Side-chain substitutions in a minibinder against an ArsR family transcriptional regulator

The target was a protein annotated as an ArsR family transcriptional regulator, and the sequence used here may represent a single domain of it. Its binding site spanned helices, strands and the loops between them, combining a patch of hydrophobic side chains with polar and charged neighbours.

Target sequence: MSIQAILDSQQRLVILRSLLDIGGAANESILNDCLDQLGTGRVTRDRVKTLLAWLEEQGLVRIERLAQVQVAHLTGRGQDVAEGRATVPGIKKPRAED

Starting binder, a helical design of 80 residues: MDLREFFEAFVERNPDNSEEFRKIYEEFMRSVDDELFEIIERLFSEYTEDEKEAIIKTSTPKRLESLLKLLKKKALRELQ

This is the structural model for those sequences.
Amino acid sequence: MSIQAILDSQQRLVILRSLLDIGGAANESILNDCLDQLGTGRVTRDRVKTLLAWLEEQGLVRIERLAQVQVAHLTGRGQDVAEGRATVPGIKKPRAED
Amino acid sequence: MDLREFFEAFVERNPDNSEEFRKIYEEFMRSVDDELFEIIERLFSEYTEDEKEAIIKTSTPKRLESLLKLLKKKALRELQ
């Protein structure tokens, strides 16, 4: 697995966990702040959009567009992955506790 | 809009949850001093007006509380 693939898998999980923890929905700017806060590295808004597009394609989030803003909504399947009840290739498994 | 105006918009648009929103905001304001609040206000100002509007339209008491905690956490990191 490449360094980029490892980073992708981590950041995908952080987005799902962040959505779960924040109450199910957040816009790109909030998710960027979450990624930064959890120490996965500073990312661009374009990087967040790319991460969200991939997660949407997998059915793990739903994107609502309000004016120029993308709001990501955690799906039931996305919650299952975030909590470790399901596994998706390309997403790091959450730790057993914590 | 600033953070106070943002909070009042939550209350106005979500009257059924107004008491819960007020408790969340009051607890948040008690947990921050003036210096920390000024950093939080600056961080909040970096969101566009469209983003602030979207947050209001999609928020619940849990989501407001989580956002305020996130901003406080970021502000504490800048202060240190």

All structures and outcomes described here were computed rather than measured, so even the most believable effects on binding remain predictions.

The binder initially met the target through its fourth and fifth helices and a loop residue, Y47. The fourth helix lay against target S29, I30 and R45 and the strand residues L66, V69 and V71. The fifth ran from target I22 and G23 toward D33, D36 and Q37. Each variant was made from the best design at that point, called the parent, and was judged against it.

Variant 1 carried R63Y in the fifth helix. The parent's arginine lay against target G23 and A25 and formed a hydrogen bond to the G23 backbone. By the model, the variant was less likely to bind, and it was set aside. The tyrosine touched target I22, A25, A26 and I30 but lacked the hydrogen bond, and among other shifts, binder L67 lost contact with target I30. The added hydrophobic contact apparently did not repay the loss of a specific polar interaction and the disturbance nearby.

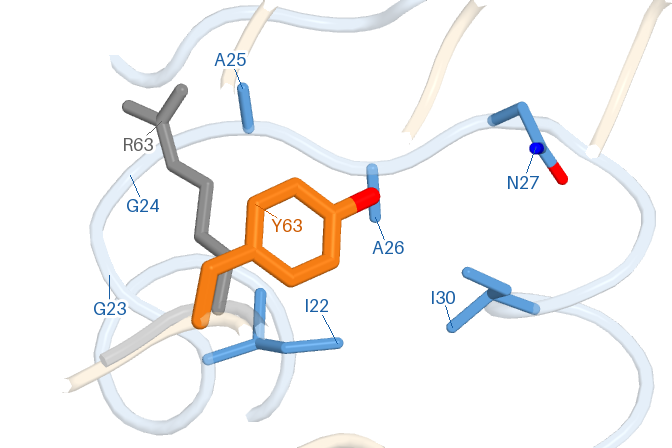
Binder substitution R63Y, with the old side chain in gray, the new one in orange and target residues, including I22, G23, A25 and I30, in blue. These views use one predicted model apiece and draw its polar contacts as dashes; the description keeps to bonds found in a majority of the models.

Variant 2 combined D50W in the fourth helix with K73L in the fifth. Binder D50 only grazed target A67, Q68 and V69, while K73 rested against target Q37. The model found this variant far less likely to bind, so the parent stayed. No reliable placement on the target emerged, leaving no new contacts to interpret. A bulky tryptophan may have been hard to accommodate at the rim, but either substitution could have been responsible.

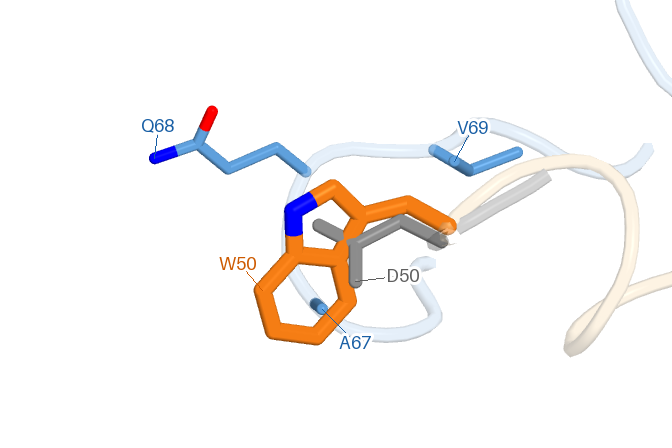
Binder substitution D50W beside target A67, Q68 and V69.

Variant 3 made two substitutions in the third helix, I39A and E46N, where neither original residue had a consistent contact with the target. It was more likely to bind, by the model, and became the parent. Neither new residue engaged the target, and binder R77 lost a hydrogen bond to the backbone of target Q37, so the contacts did not explain the gain. An indirect effect on helix arrangement or overall charge was possible, with no way to credit either substitution alone.

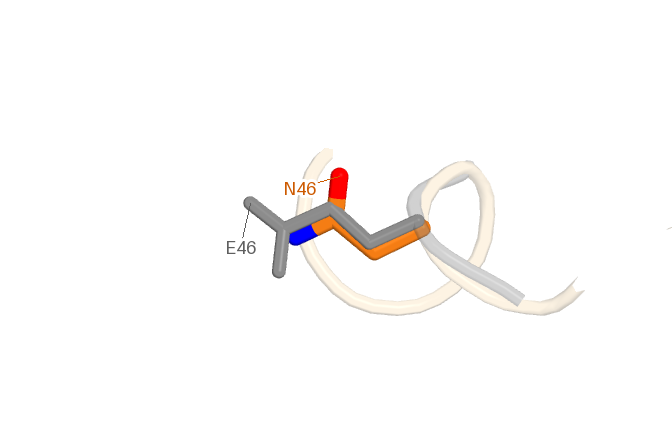
Binder substitution E46N, with no target residue near enough to be drawn.

Variant 4 paired S66I with R77N, both in the fifth helix. Binder S66 touched target I22, and in this parent R77 formed a salt bridge with target D36 and a hydrogen bond to Q37. The pair made binding less likely in the model and was dropped. Isoleucine still touched I22, but asparagine only brushed Q37, and binder K62 lost contact with target I22 and G23. Either the missing salt bridge or crowding by the branched isoleucine could have accounted for the decline.

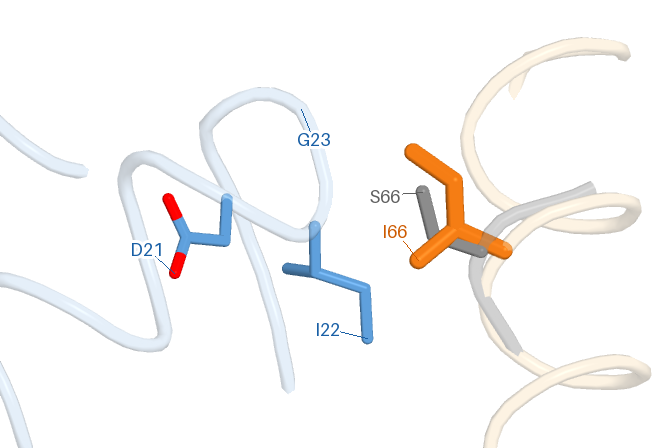
Binder substitution S66I near target D21, I22 and G23.

Variant 5 carried K74R in the fifth helix. The lysine lay against target D33 and Q37 and formed a salt bridge with D36, close to the like charge of target R42. The model judged the variant more likely to bind, and K74R joined I39A and E46N in the parent.

The arginine formed salt bridges with both target D33 and D36, along with hydrogen bonds to Q37 and the D33 backbone. It remained near target R42, and binder L70 lost its contact with D33. Lysine ends in a compact ammonium group, whereas arginine spreads the same charge over a flat group that donates hydrogen bonds in several directions. That broader reach probably suited this cluster of acceptors.

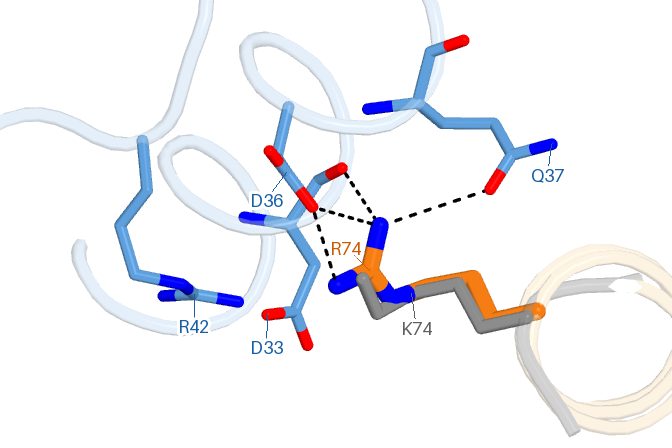
Binder substitution K74R among target D33, D36, Q37 and R42.

Variant 6 introduced I55L in the fourth helix, where the isoleucine sat against target I30. By the model, it was about as likely to bind as the parent, which was retained. The leucine made only glancing contact with target N27 and I30. The position thus seemed to tolerate a differently shaped hydrophobic side chain of the same size, even with a looser fit.

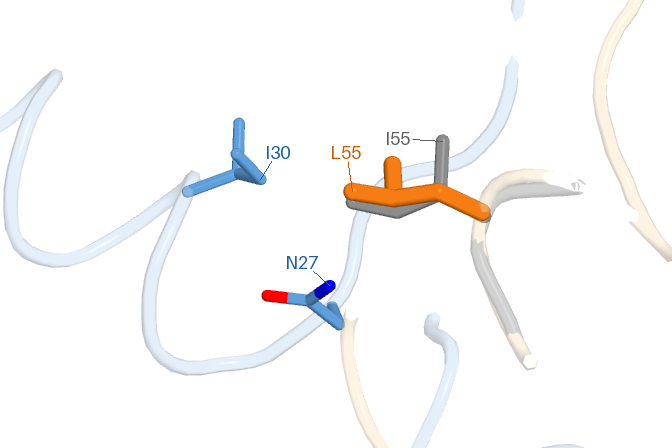
Binder substitution I55L beside target N27 and I30.

Variant 7 carried R74Y, replacing the arginine that bridged target D33 and D36 and hydrogen-bonded to Q37. Binding became far less likely, according to the model, and the arginine was kept. The tyrosine touched target D33 and Q37 and hydrogen-bonded to D36, but the salt bridges were gone, as was the contact between binder L70 and target Q37. This single substitution suggested that filling the space and offering a hydrogen bond could not replace a positive charge beside the aspartates.

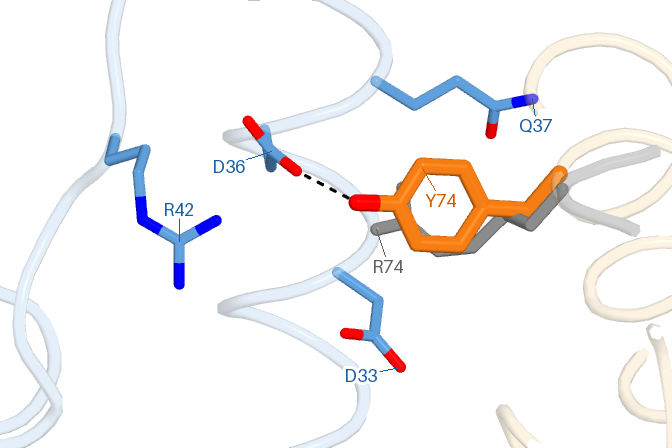
Binder substitution R74Y among target D33, D36, Q37 and R42.

Variant 8 combined E51D with S66T. From the fourth helix, binder E51 formed a salt bridge with target R45, hydrogen-bonded to S29 and touched V69. Binder S66 touched target I22 and, in this parent, hydrogen-bonded to the D21 backbone. The model rated the variant less likely to bind, and it was not carried forward.

The shorter aspartate kept the salt bridge and gained a hydrogen bond from its backbone to target N27, but it lost S29 and V69 and sat near the negative charge of target E28. Threonine kept the I22 contact without the bond to D21, and binder R77 lost a hydrogen bond to the backbone of target D36. Both conservative substitutions thus removed hydrogen bonds, and either could have contributed.

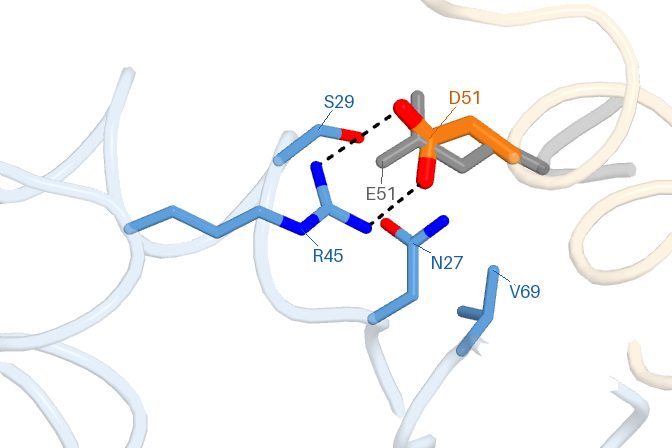
Binder substitution E51D with target N27, S29, R45 and V69.

Variant 9 introduced K73A, at a lysine that by then only skimmed target Q37. The modelled likelihood of binding was essentially unchanged, and the parent stayed. Alanine had the same marginal contact, suggesting that the lysine's length and charge added little, although it sat next to binder R74. In hindsight, losing this lysine seemed an unlikely sole cause of the result in variant 2, though the parent and the replacement differed there.

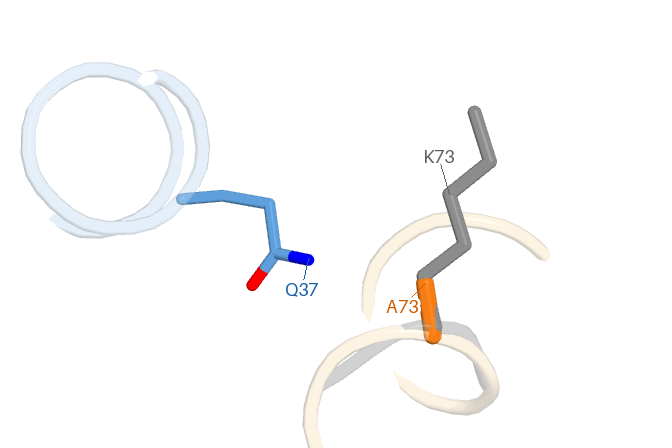
Binder substitution K73A beside target Q37.

Variant 10 joined R63W with R77K. Binder R63 lay against target G23 and A25 and hydrogen-bonded to the G23 backbone, while R77 held target D36 through a salt bridge and a bond to its backbone. The variant was far less likely to bind, by the model, and was discarded. Its predicted position was too uncertain for contacts to be assigned. A poor fit for aromatic rings at binder position 63 would agree with variant 1, but R77K might also have mattered.

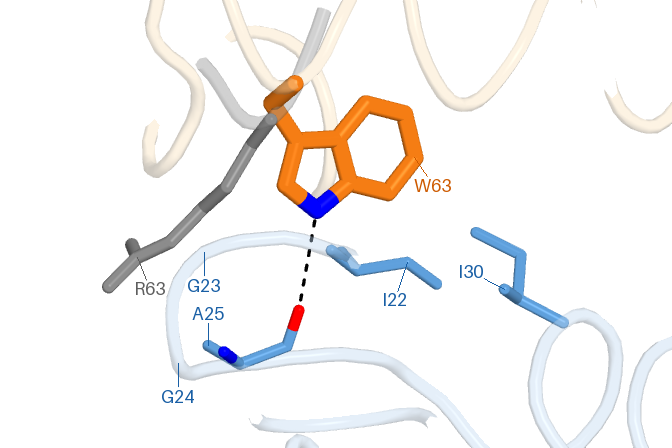
Binder substitution R63W near target I22, G23, G24, A25 and I30.

Variant 11 carried A54I and R74N. Binder A54, in the fourth helix, nestled against target L66 and V69, while R74 engaged target D33, D36 and Q37. In the model, this combination was far less likely to bind, and neither substitution was kept. Isoleucine reached the same partners as alanine. Asparagine touched Q37 and hydrogen-bonded to the D33 backbone but could form no salt bridges. Given variant 7, the lost charge was a likely cause, although a cost from the larger isoleucine could not be excluded.

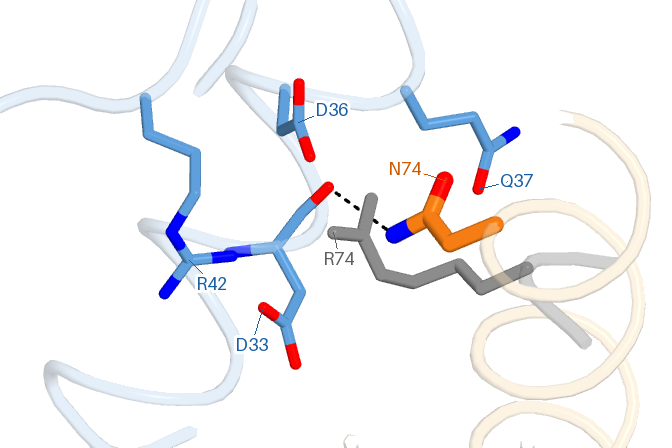
Binder substitution R74N among target D33, D36, Q37 and R42.

Variant 12 changed the same positions with A54E and R74H, replacing the alanine beside target L66 and V69 and the arginine bridging target D33 and D36. The model again made binding far less likely, leaving the parent in place.

Glutamate hydrogen-bonded to target N27 and touched V69 and V71. Histidine, which is mostly uncharged at neutral pH, stayed against target D33, D36 and Q37 and hydrogen-bonded to D36 without a salt bridge. Binder N46 and E51 gained contacts, while K62 and R63 lost theirs with target G23. The missing positive charge fitted the earlier pattern, and placing an acid against hydrophobic strand residues may have added to the cost.

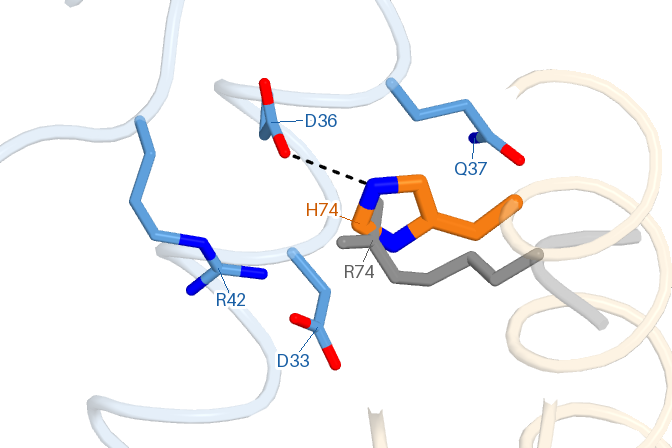
Binder substitution R74H among target D33, D36, Q37 and R42.

Variant 13 combined T58I in the fourth helix with E78A in the fifth. Binder T58 made only faint contact with target E64, L66 and V71, and E78 had no lasting target contact. The variant was about as likely to bind as the parent, by the model, and was not adopted. Isoleucine settled against target A25 and V71, while the alanine stayed clear of the interface. Either both substitutions mattered little or their effects cancelled.

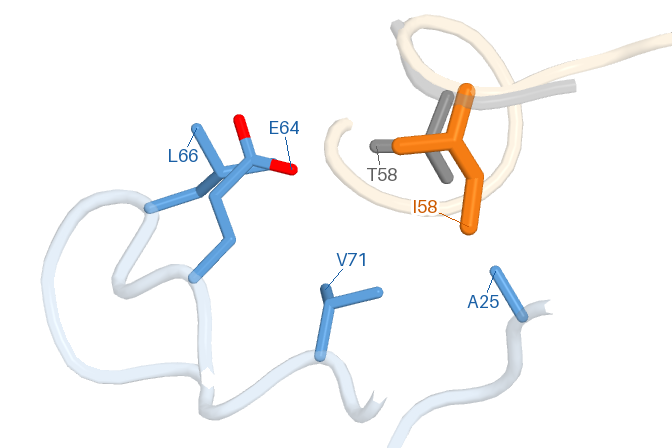
Binder substitution T58I with target A25, E64, L66 and V71.

Variant 14 carried T58I alone, replacing the same threonine at the fringe of target E64, L66 and V71. The model found it neither clearly more nor less likely to bind, so the parent remained. Isoleucine again met target A25 and V71. This argued against cancellation in the previous variant and suggested that closer hydrophobic contact at this spot brought little net benefit.

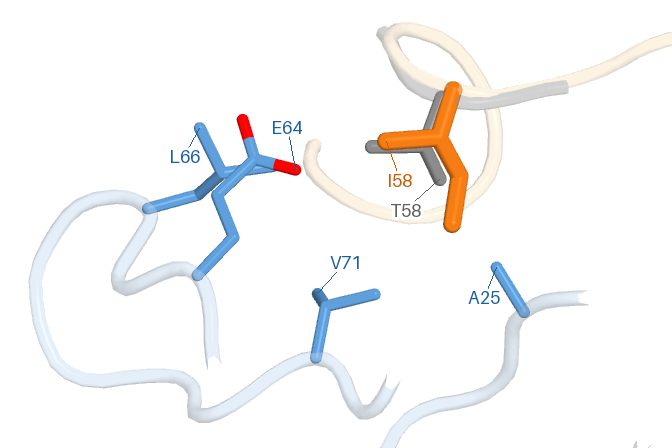
Binder substitution T58I beside target A25, E64, L66 and V71.

Variant 15 paired K23R in the second helix with K73A. Binder K23 had no regular contact with the target, and K73 lightly brushed target Q37. Binding was about equally likely in the model, and the parent was kept. The arginine found no target partner, and the alanine remained at the edge of Q37. The exchange of lysine for arginine that had helped at binder position 74 presumably depended on having acceptors within reach.

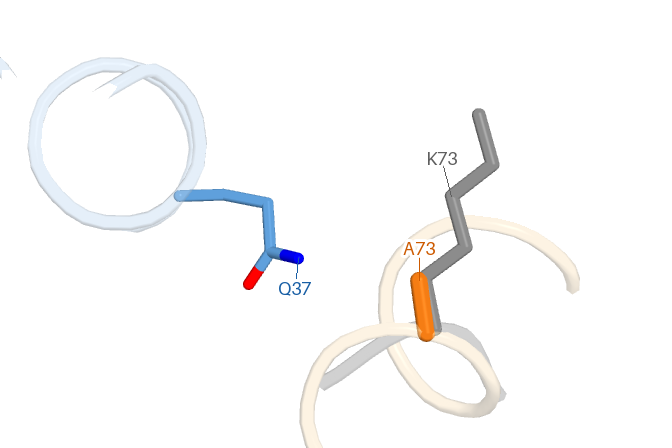
Binder substitution K73A near target Q37.

Variant 16 introduced E51M, replacing the glutamate that paired with target R45, hydrogen-bonded to S29 and touched V69. By the model, it was far less likely to bind, and the glutamate stayed. Methionine lay along target N27, E28, S29 and V69, and its backbone hydrogen-bonded to N27. However, the salt bridge and the bond to S29 were lost, and binder A54 parted from target L66. Together with variant 8, this suggested that the position needed both negative charge and sufficient reach, of which aspartate supplied only the charge and methionine only the reach.

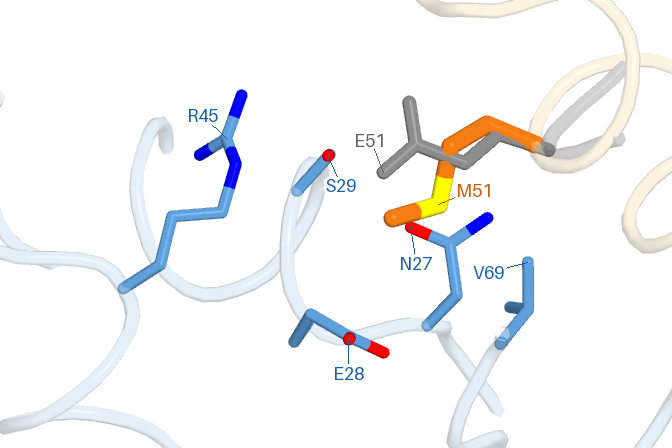
Binder substitution E51M with target N27, E28, S29, R45 and V69.

Variant 17 combined D16E with K73A. Binder D16 sat in a loop without a persistent target contact, and K73 just reached target Q37. The model left the likelihood of binding about where it had been, and neither substitution was taken up. Glutamate stayed off the target and alanine still only grazed Q37, consistent with both positions contributing little to the interface.

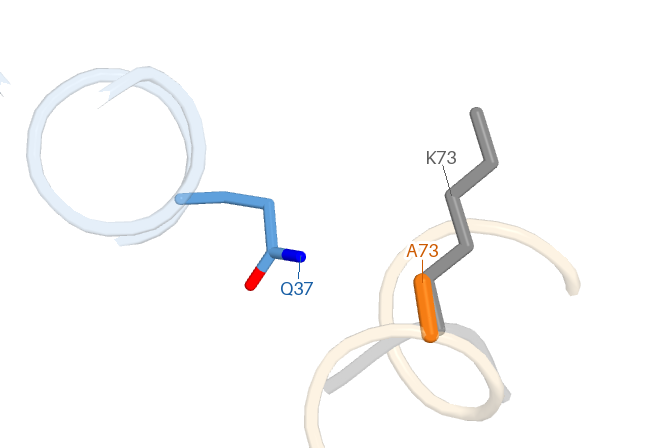
Binder substitution K73A next to target Q37.

The best design overall was variant 5, carrying I39A, E46N and K74R. By the model, it was far more likely to bind than the starting design, and its interface was predicted with confidence.

Final binder sequence: MDLREFFEAFVERNPDNSEEFRKIYEEFMRSVDDELFEAIERLFSNYTEDEKEAIIKTSTPKRLESLLKLLKKRALRELQ

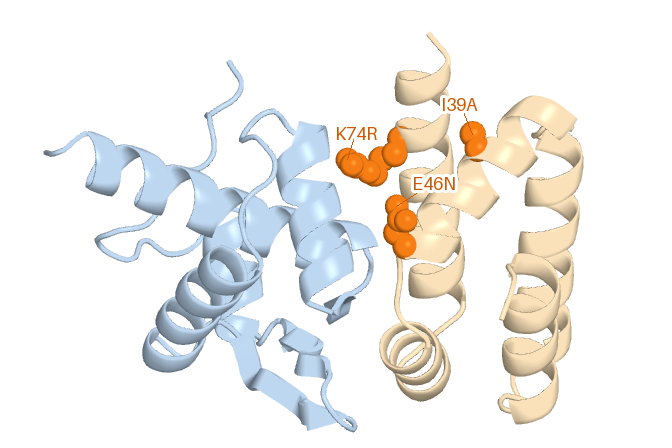
The whole final complex, with the target in pale blue, the binder in pale orange and the side chains changed by I39A, E46N and K74R as orange spheres.

The predictions favored a binder with well-placed charges flanking a hydrophobic contact surface. The clearest preferences were arginine at binder position 74, spanning target D33 and D36, and glutamate at position 51, reaching target R45 and S29. Arginine was also preferred at binder position 63, against the backbone of target G23, and possibly at 77, beside target D36, although that position was never changed alone.

In the rest of the modelled interface, binder A54 met target L66 and V69, binder I55 and L67 covered target I30, and binder K62 and S66 lay against target I22. Binder Y47 hydrogen-bonded to target D33, and binder L70 touched target Q37. Small residues at binder positions 54 and 66 appeared the safer choice, on the evidence of paired substitutions only, while I55L, T58I and K73A were tolerated without gain. The predictions also favored keeping I39A and E46N together, for reasons the contacts did not reveal. They weighed against an aromatic ring at binder position 63 and, most strongly, against trading the salt bridges at 51 or 74 for neutral side chains, even ones that still made close contact with the target.